# Molecular recognition of a CZB domain by a nanobody

The target was a CZB domain-containing protein from a Polyangiaceae bacterium. Its site was a largely helical surface with an adjoining loop.

Target sequence: MKVDDAIAAHSKWKQRLKAYVDGSSKEKLSCDVVGKDDQCDLGRWLHSNDAKKLGAKAAELIPAHAEFHRCAADIVRCADHGKKAEAESKLAMGKDFSVVSAKVVTMLSALRAIMP

Starting nanobody: QVQLQESGGGLVQAGGSLRLSCAKSGRRYGTFEMGWFRQAPGKEREFVAAIDFFDDFTNYADSVKGRFTILRDKGMNTAYLQMNSLEPEDTAVYYCAAELILTKKYKVEMFWGQGTQVTVSS

Co-folded model of the target and the binder:
């Protein structure tokens, strides 16, 4: 797993979700799939033996990454149920998705410093 | 201590322009996002615009798209809101907001400026 690829992938979710909520995206997102934190490269790596060897820095990322996917899924659910204003509110700065996104990106940056 | 220093407000005629700036002080926090909210008398505070400092992704309220542009100064923890084609309905107190992270504790907090008045006359 390359940390910079994980940072890039997770940093772009705000843009993807904004386009999805606006209706300008051609993506077909599923909240059930988006909410699964173990289906992306980072999620699979976090539960690997390589991640366990890195100790607390990798371990503390697990719950933040899971919350990232949960918040993203909730926004998709709102958009799919016609609650555009609620979905836009959940994307706003200072709200749960923006907060956990900043945490995940920052934690990944810290992992970069200690990874081979 | 984090402070957000706002400037650039004032009185302008309809159709005119103003440029707001917001500078973050304090070195313990990294900046992830800065933006503006506004509050007109008797109304709730509403989102105007924001820019992500990581990837420069910008987001705008529908009411200001095409008229307002948010920019940032690389490395100076400063955002700017260029407001063109101003309308009387843009009259409000504009509050800078920053989403900051205390990197050693991964604590994300919102910080707010004191607000700057923008008044657009007919």
């Amino acid at each position: 797993m390359k940390v910079d690829d994980a940072i890039a992938a997770h940093s772009k979710w705000k843009q993807r979700l904004k386009a999805y909520v606006d209706g300008s995206s051609k993506e077909k997102l599923s909240c059930d799939v988006v909410g699964k934190d173990d289906q992306c490269d980072l999620g699979r790596w976090l539960h690997s033996n390589d991640a366990k060897k890195l100790g607390a820095k990798a371990a503390e990322l697990i719950p933040a990454h899971a919350e990232f996917h949960r918040c993203a899924a909730d926004i998709v659910r709102c958009a799919d149920h016609g609650k555009k204003a609620e979905a836009e509110s959940k994307l706003a700065m200072g709200k749960d998705f923006s907060v956990v996104s900043a945490k995940v990106v920052t934690m990944l940056s810290a992992l970069r410093a200690i990874m081979p | 201590q984090v402070q957000l220093q706002e400037s650039g407000g004032g009185l302008v005629q309809a159709g005119g322009s103003l440029r707001l700036s917001c500078a973050k002080s304090g070195r313990r926090y990294g900046t992830f996002e800065m933006g503006w909210f506004r509050q007109a008398p008797g109304k709730e505070r509403e989102f105007v615009a924001a820019i992500d400092f990581f990837d420069d992704f910008t987001n705008y309220a529908d009411s200001v798209k095409g008229r307002f542009t948010i920019l940032r100064d690389k490395g100076m923890n400063t955002a700017y809101l260029q407001m063109n084609s101003l309308e009387p309905e843009d009259t409000a107190v504009y509050y800078c907001a920053a989403e900051l992270i205390l990197t050693k504790k991964y604590k994300v907090e919102m910080f707010w400026g004191q607000g700057t008045q923008v008044t657009v006359s007919s």

Nothing was measured experimentally; all structures and effects on binding were computational predictions.

A script chose the mutations, and each step was built on and compared with the current lead, initially the starting nanobody. Numbering is sequential along each chain, and residues belong to the nanobody unless identified as the target's.

## Step 1: Asparagine 59 to aspartate, isoleucine 101 to serine

By the model, this variant was less likely to bind. In CDR2, Asp59 added a salt bridge to target Lys18, but in CDR3, Ser101 only grazed target Thr106, against which isoleucine had rested. Lost nonpolar contact may have outweighed the new charge pair.

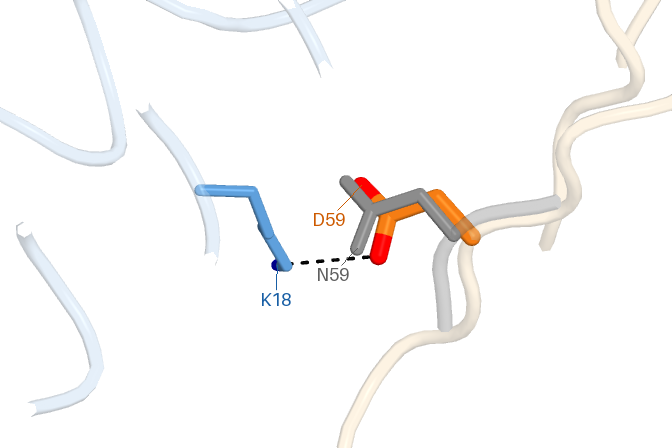
Asparagine 59 (gray) to aspartate (orange), beside target Lys18 (blue). Throughout, dashed lines are the polar contacts of just the one model drawn; the discussion ignores those that don't recur across predictions.

## Step 2: Phenylalanine 32 to histidine, asparagine 59 to tryptophan, valine 108 to leucine

Binding became far less likely in the model. Trp59 reached target Lys14, but Asp52 and Phe57 lost their contacts with that lysine. His32 in CDR1 gave up target Val105, and Leu108 in CDR3 gave up target Lys103, suggesting a poorer fit in all three loops.

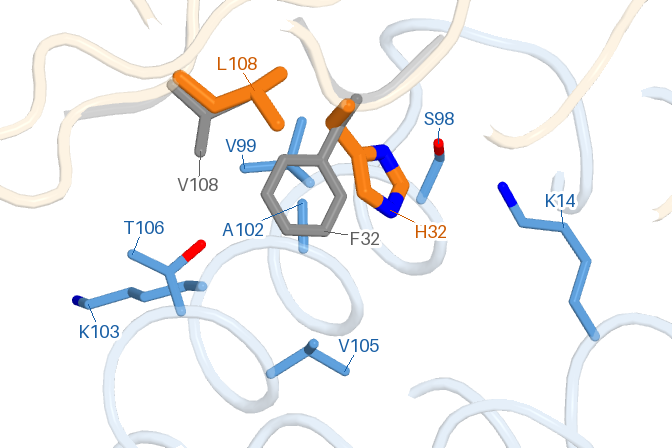
Phenylalanine 32 to histidine and valine 108 to leucine, with target Val99, Ala102, Lys103 and Val105.

## Step 3: Isoleucine 101 to glutamate, threonine 103 to glutamine

The model judged this CDR3 variant less likely to bind. Glu101 still met target Thr106, but Gln103 did not, and Phe32 and Phe54 both left target Val105. A carboxylate probably suited this largely nonpolar patch poorly.

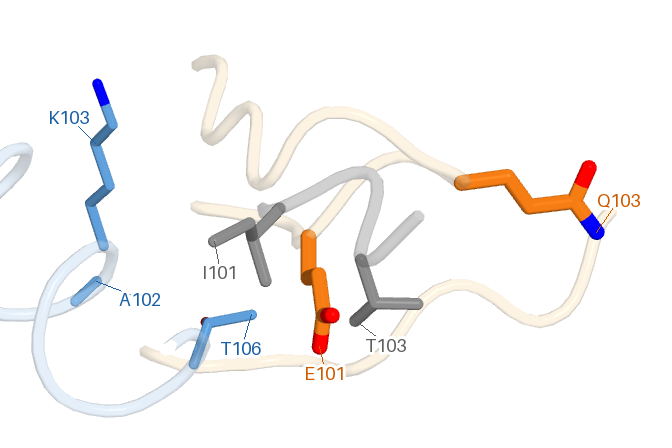
Isoleucine 101 to glutamate and threonine 103 to glutamine, near target Thr106.

## Step 4: Phenylalanine 54 to glycine, tyrosine 106 to valine

The predicted likelihood of binding fell. Glycine, having no side chain, surrendered the CDR2 ring's contacts with target Ile7, Ser11 and Val105. In CDR3, Val106 kept target Thr106 and Met107 and added target Lys103, apparently too little to replace two aromatic rings.

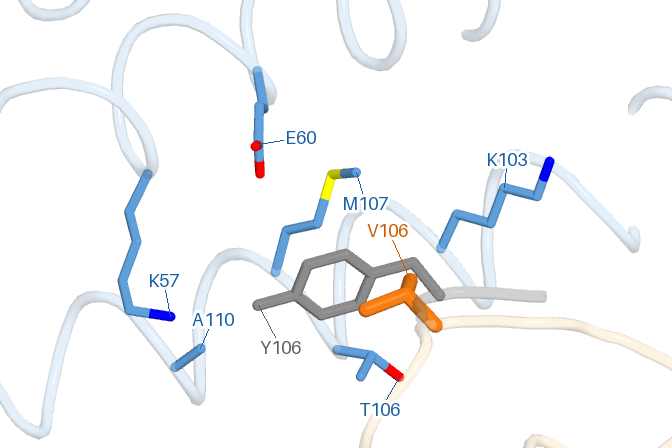
Tyrosine 106 to valine, with target Lys103, Thr106 and Met107.

## Step 5: Phenylalanine 57 to glutamine, valine 108 to methionine

This design was far less likely to bind, by the model. In CDR2, Phe57 had spanned target Lys14, Gln15 and Lys18, whose hydrocarbon stems can support a ring; glutamine reached only the middle residue. Met108 exchanged target Lys103 for Ala102, and its longer, flexible chain may also have been costly.

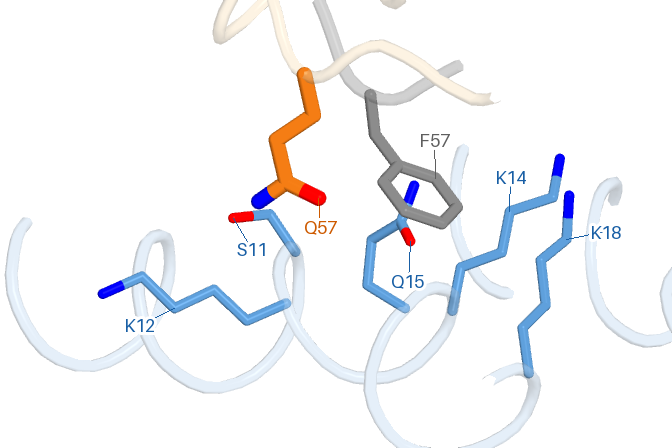
Phenylalanine 57 to glutamine, with target Lys14, Gln15 and Lys18.

## Step 6: Phenylalanine 54 to tyrosine, valine 108 to leucine

The modelled chance of binding dropped sharply. Tyr54 lost target Val105, and Leu108 shifted from target Lys103 to Ala102. These modest changes hardly explained the size of the drop, although enlarging Val108 had now accompanied three large setbacks.

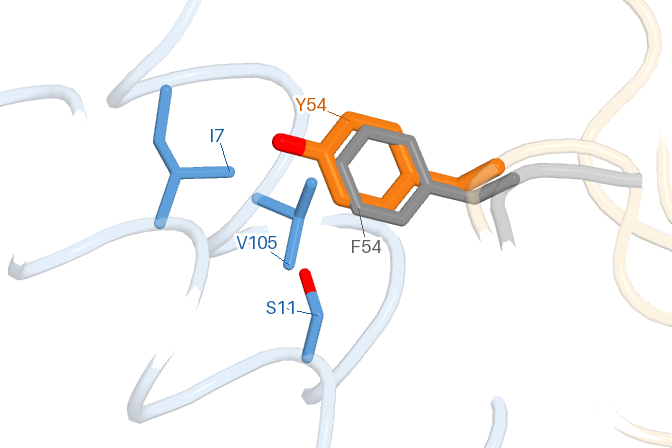
Phenylalanine 54 to tyrosine, with target Ile7, Ser11 and Val105.

## Step 7: Aspartate 52 to asparagine, phenylalanine 54 to serine, glutamate 99 to leucine

The model found binding about as likely as before, so the current lead stayed. In CDR2, neutral Asn52 lost the salt bridge to target Lys14, and Ser54 merely brushed target Ser11. In CDR3, Leu99 traded a hydrogen bond to target Ser98 for nonpolar contact with target Val99, perhaps offsetting those losses.

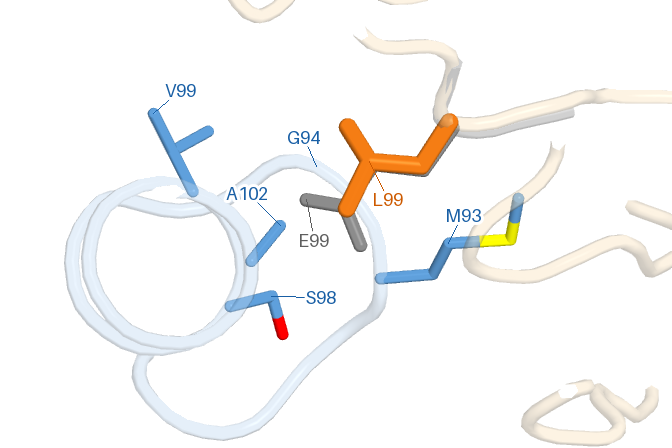
Glutamate 99 to leucine, near target Ser98 and Val99.

## Step 8: Phenylalanine 32 to leucine, isoleucine 101 to lysine

These mutations made binding less likely in the model. Leu32 scarcely reached the helix where the ring had covered target Ala102 and Val105, while Lys101 kept target Thr106 but brought a charge beside it. A new salt bridge from framework Lys65 to target Asp22 apparently could not compensate.

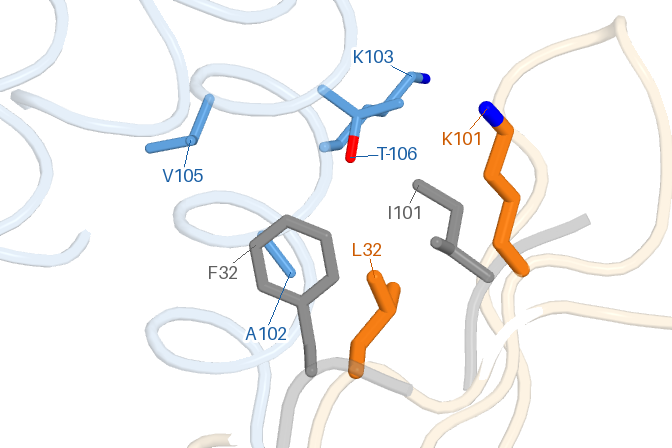
Phenylalanine 32 to leucine and isoleucine 101 to lysine, with target Ala102, Val105 and Thr106.

## Step 9: Glycine 35 to aspartate, phenylalanine 57 to valine

Binding was predicted to be less likely. Asp35 in CDR1 made fuller contact with target Met93, but set a charge against a hydrophobic side chain. Val57 retained only target Gln15, and Asp52 and Asn59 lost target Lys14 and Lys18, respectively. Either mutation could have been responsible.

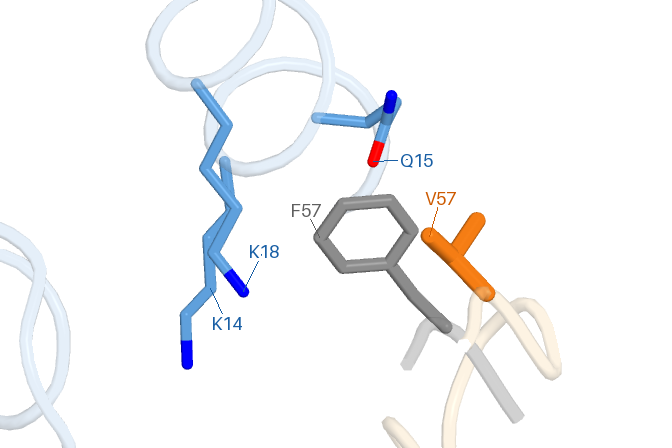
Phenylalanine 57 to valine, with target Lys14, Gln15 and Lys18.

## Step 10: Aspartate 52 to serine, valine 108 to alanine

The resulting nanobody was less likely to bind, by the model. Ser52 lacked the salt bridge to target Lys14, and Ala108 kept target Val99 but lost target Lys103. Alanine may have been too small where leucine and methionine had seemed too large.

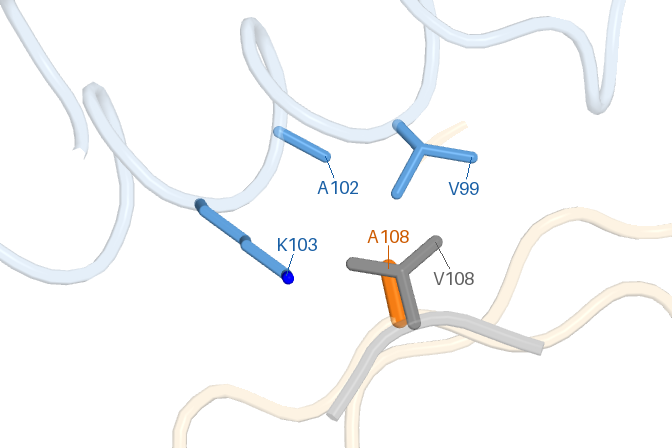
Valine 108 to alanine, with target Val99, Ala102 and Lys103.

## Step 11: Phenylalanine 32 to histidine, tyrosine 106 to asparagine, valine 108 to glutamine

The model rated binding far less likely. It could not place the nanobody reliably, leaving the new contacts unknown. All three original side chains had lain along the target helix between Val99 and Met107, so polar replacements plausibly removed too much hydrophobic surface.

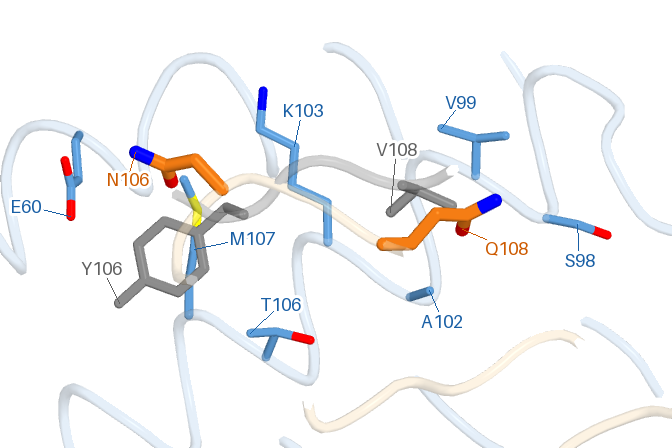
Tyrosine 106 to asparagine and valine 108 to glutamine, with target Val99, Lys103, Thr106 and Met107.

## Step 12: Aspartate 52 to asparagine, phenylalanine 57 to tyrosine

The predicted chance of binding was essentially unchanged, and the starting nanobody remained the current lead. Tyr57 contacted only target Gln15, and Asn52 again gave up the bridge to target Lys14. That bridge seemed dispensable, perhaps because Glu33 also paired with the lysine.

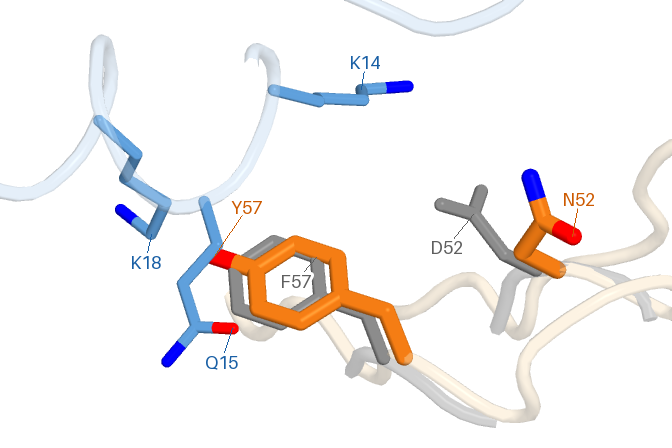
Aspartate 52 to asparagine and phenylalanine 57 to tyrosine, with target Lys14, Gln15 and Lys18.

## Step 13: Aspartate 55 to asparagine, phenylalanine 57 to tyrosine, glutamate 99 to leucine

This variant was more likely to bind, by the model, and became the current lead. Asp55 in CDR2 had only skimmed target Ser11, whereas asparagine, whose amide can donate hydrogen bonds, formed one with its backbone. Tyr57 lay against target Lys14 and Gln15, and Leu99 stayed against target Ser98 without glutamate's hydrogen bond. Shedding two charges may also have eased burial, though no mutation was tested alone.

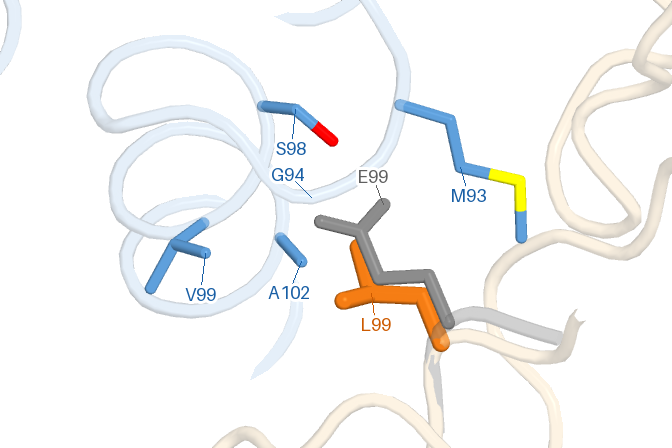
Glutamate 99 to leucine, with target Met93, Ser98 and Val99.

## Step 14: Alanine 97 to glutamate, tyrosine 106 to phenylalanine

Against the new lead, the modelled likelihood of binding declined. Glu97 in CDR3 put a carboxylate against target Met93, which lost contact with framework Phe37. Phe106 preserved the ring's packing but lacked the hydroxyl to hydrogen-bond with target Lys57. Both changes plausibly contributed.

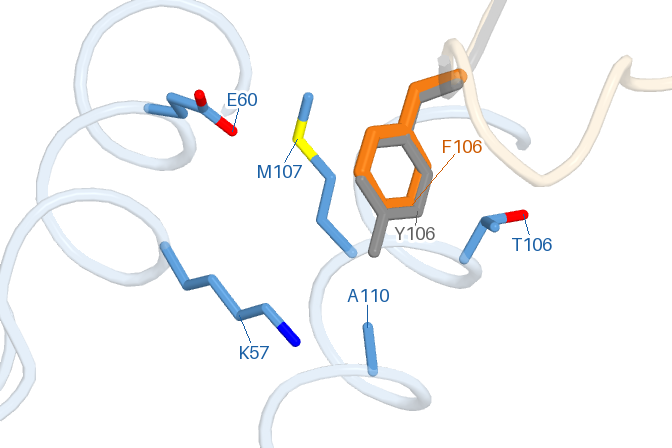
Tyrosine 106 to phenylalanine, with target Lys57, Thr106, Met107 and Ala110.

## Step 15: Aspartate 52 to asparagine, phenylalanine 54 to valine

Binding became more likely in the model, and both mutations were carried forward. Asn52 relinquished the bridge to target Lys14, while Val54 kept target Val105 but lost target Ile7. These losses did not explain the gain, although valine preserved a hydrophobic contact that glycine, serine and tyrosine had not.

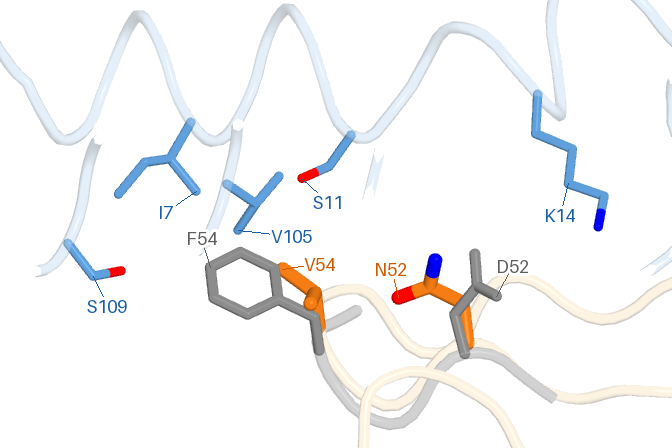
Aspartate 52 to asparagine and phenylalanine 54 to valine, with target Ile7, Lys14 and Val105.

## Step 16: Glycine 30 to serine, isoleucine 101 to valine

The model judged this design more likely to bind, making it the current lead. Ser30 gave CDR1 a light touch on target Thr106. Val101 kept that threonine and moved from target Lys103 to Ala102, while Tyr106 picked up target Lys103 and Ala110. A shorter but still nonpolar side chain may have let CDR3 settle better.

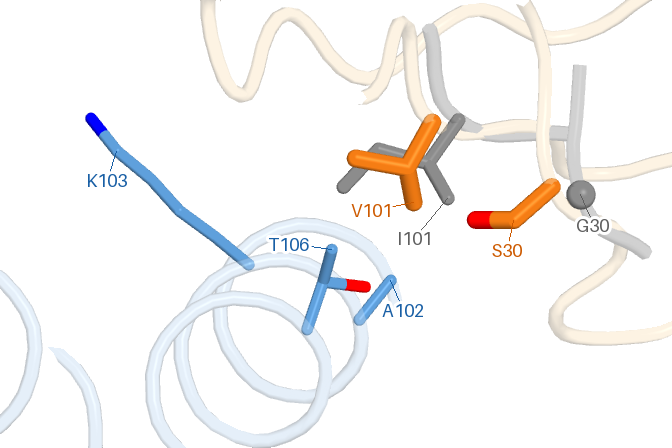
Glycine 30 to serine and isoleucine 101 to valine, with target Ala102, Lys103 and Thr106.

## Step 17: Asparagine 55 to aspartate, leucine 102 to arginine, threonine 103 to isoleucine

The variant was less likely to bind, by the model. Restoring Asp55 removed the hydrogen bond to the backbone of target Ser11. CDR3 positions 102 and 103 had no lasting target contact before or after, so the missing bond was the likeliest cause.

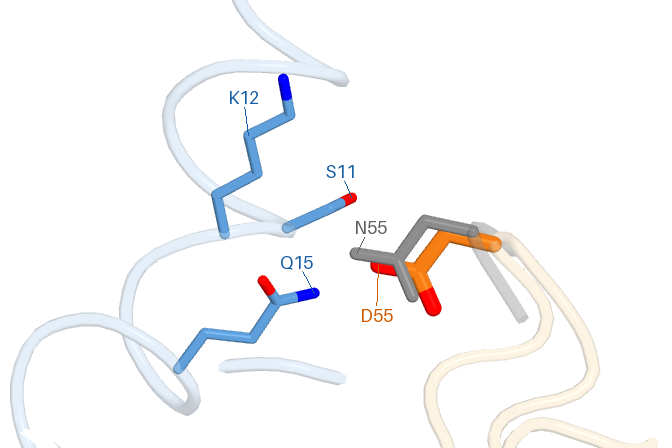
Asparagine 55 to aspartate, with target Ser11, Lys12 and Gln15.

## Step 18: Serine 30 to tyrosine, leucine 99 to arginine, tyrosine 106 to histidine

Binding was predicted to be far less likely, and no dependable arrangement of the complex emerged. Arginine may have been too bulky and charged for leucine's place beside target Ser98. Crowding by Tyr30 or reduced packing by His106 was also possible.

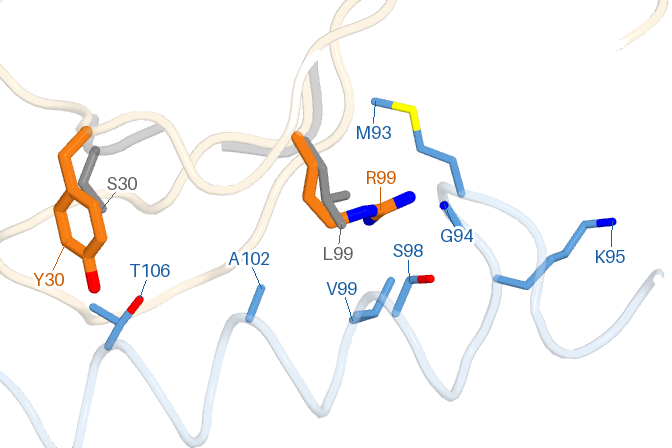
Leucine 99 to arginine and serine 30 to tyrosine, overlaid on the earlier design's pose, with target Ser98, Val99 and Thr106.

## Step 19: Aspartate 56 to glycine, lysine 105 to threonine, glutamate 109 to lysine

By the model, binding was about equally likely, and the mutations were not kept. None of these CDR2 and CDR3 positions engaged the target consistently in either design, which probably explained their tolerance of altered charge.

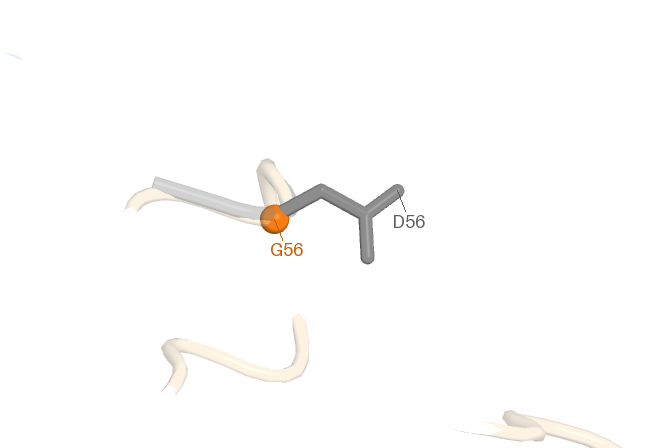
Aspartate 56 to glycine, with no target residue near enough to draw.

## The final design

The best design came from step 16 and was far more likely to bind than the starting nanobody, by the model. It carried Ser30, Asn52, Val54, Asn55, Tyr57, Leu99 and Val101.

Final nanobody: QVQLQESGGGLVQAGGSLRLSCAKSGRRYSTFEMGWFRQAPGKEREFVAAINFVNDYTNYADSVKGRFTILRDKGMNTAYLQMNSLEPEDTAVYYCAALLVLTKKYKVEMFWGQGTQVTVSS

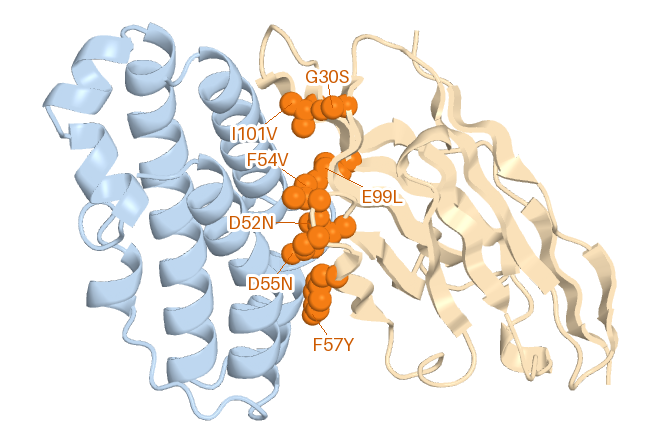
The final complex, with the target pale blue, the nanobody pale orange and mutated side chains as orange spheres.

## What this target wants from a binder

The predictions favored well-fitted hydrophobic side chains along the target helix from Ser98 to Ala110: aromatic Phe32 and Tyr106, aliphatic Leu99, and compact valines at 54, 101 and 108. Target Met93 was best served by nonpolar neighbors, namely Phe37, Ala97 and Met110.

The favored polar contacts were few. Glu33, never varied, paired with target Lys14, and Asn55 hydrogen-bonded to the backbone of target Ser11. An aromatic ring at 57 seemed to suit target Gln15, while position 52 needed no charge.

Because mutations always came in groups, these preferences remain inferences. The predictions argued against resizing Val108, removing the ring at 32 or 57, making position 101 polar or charged, and placing carboxylates at 35 or 97 beside target Met93.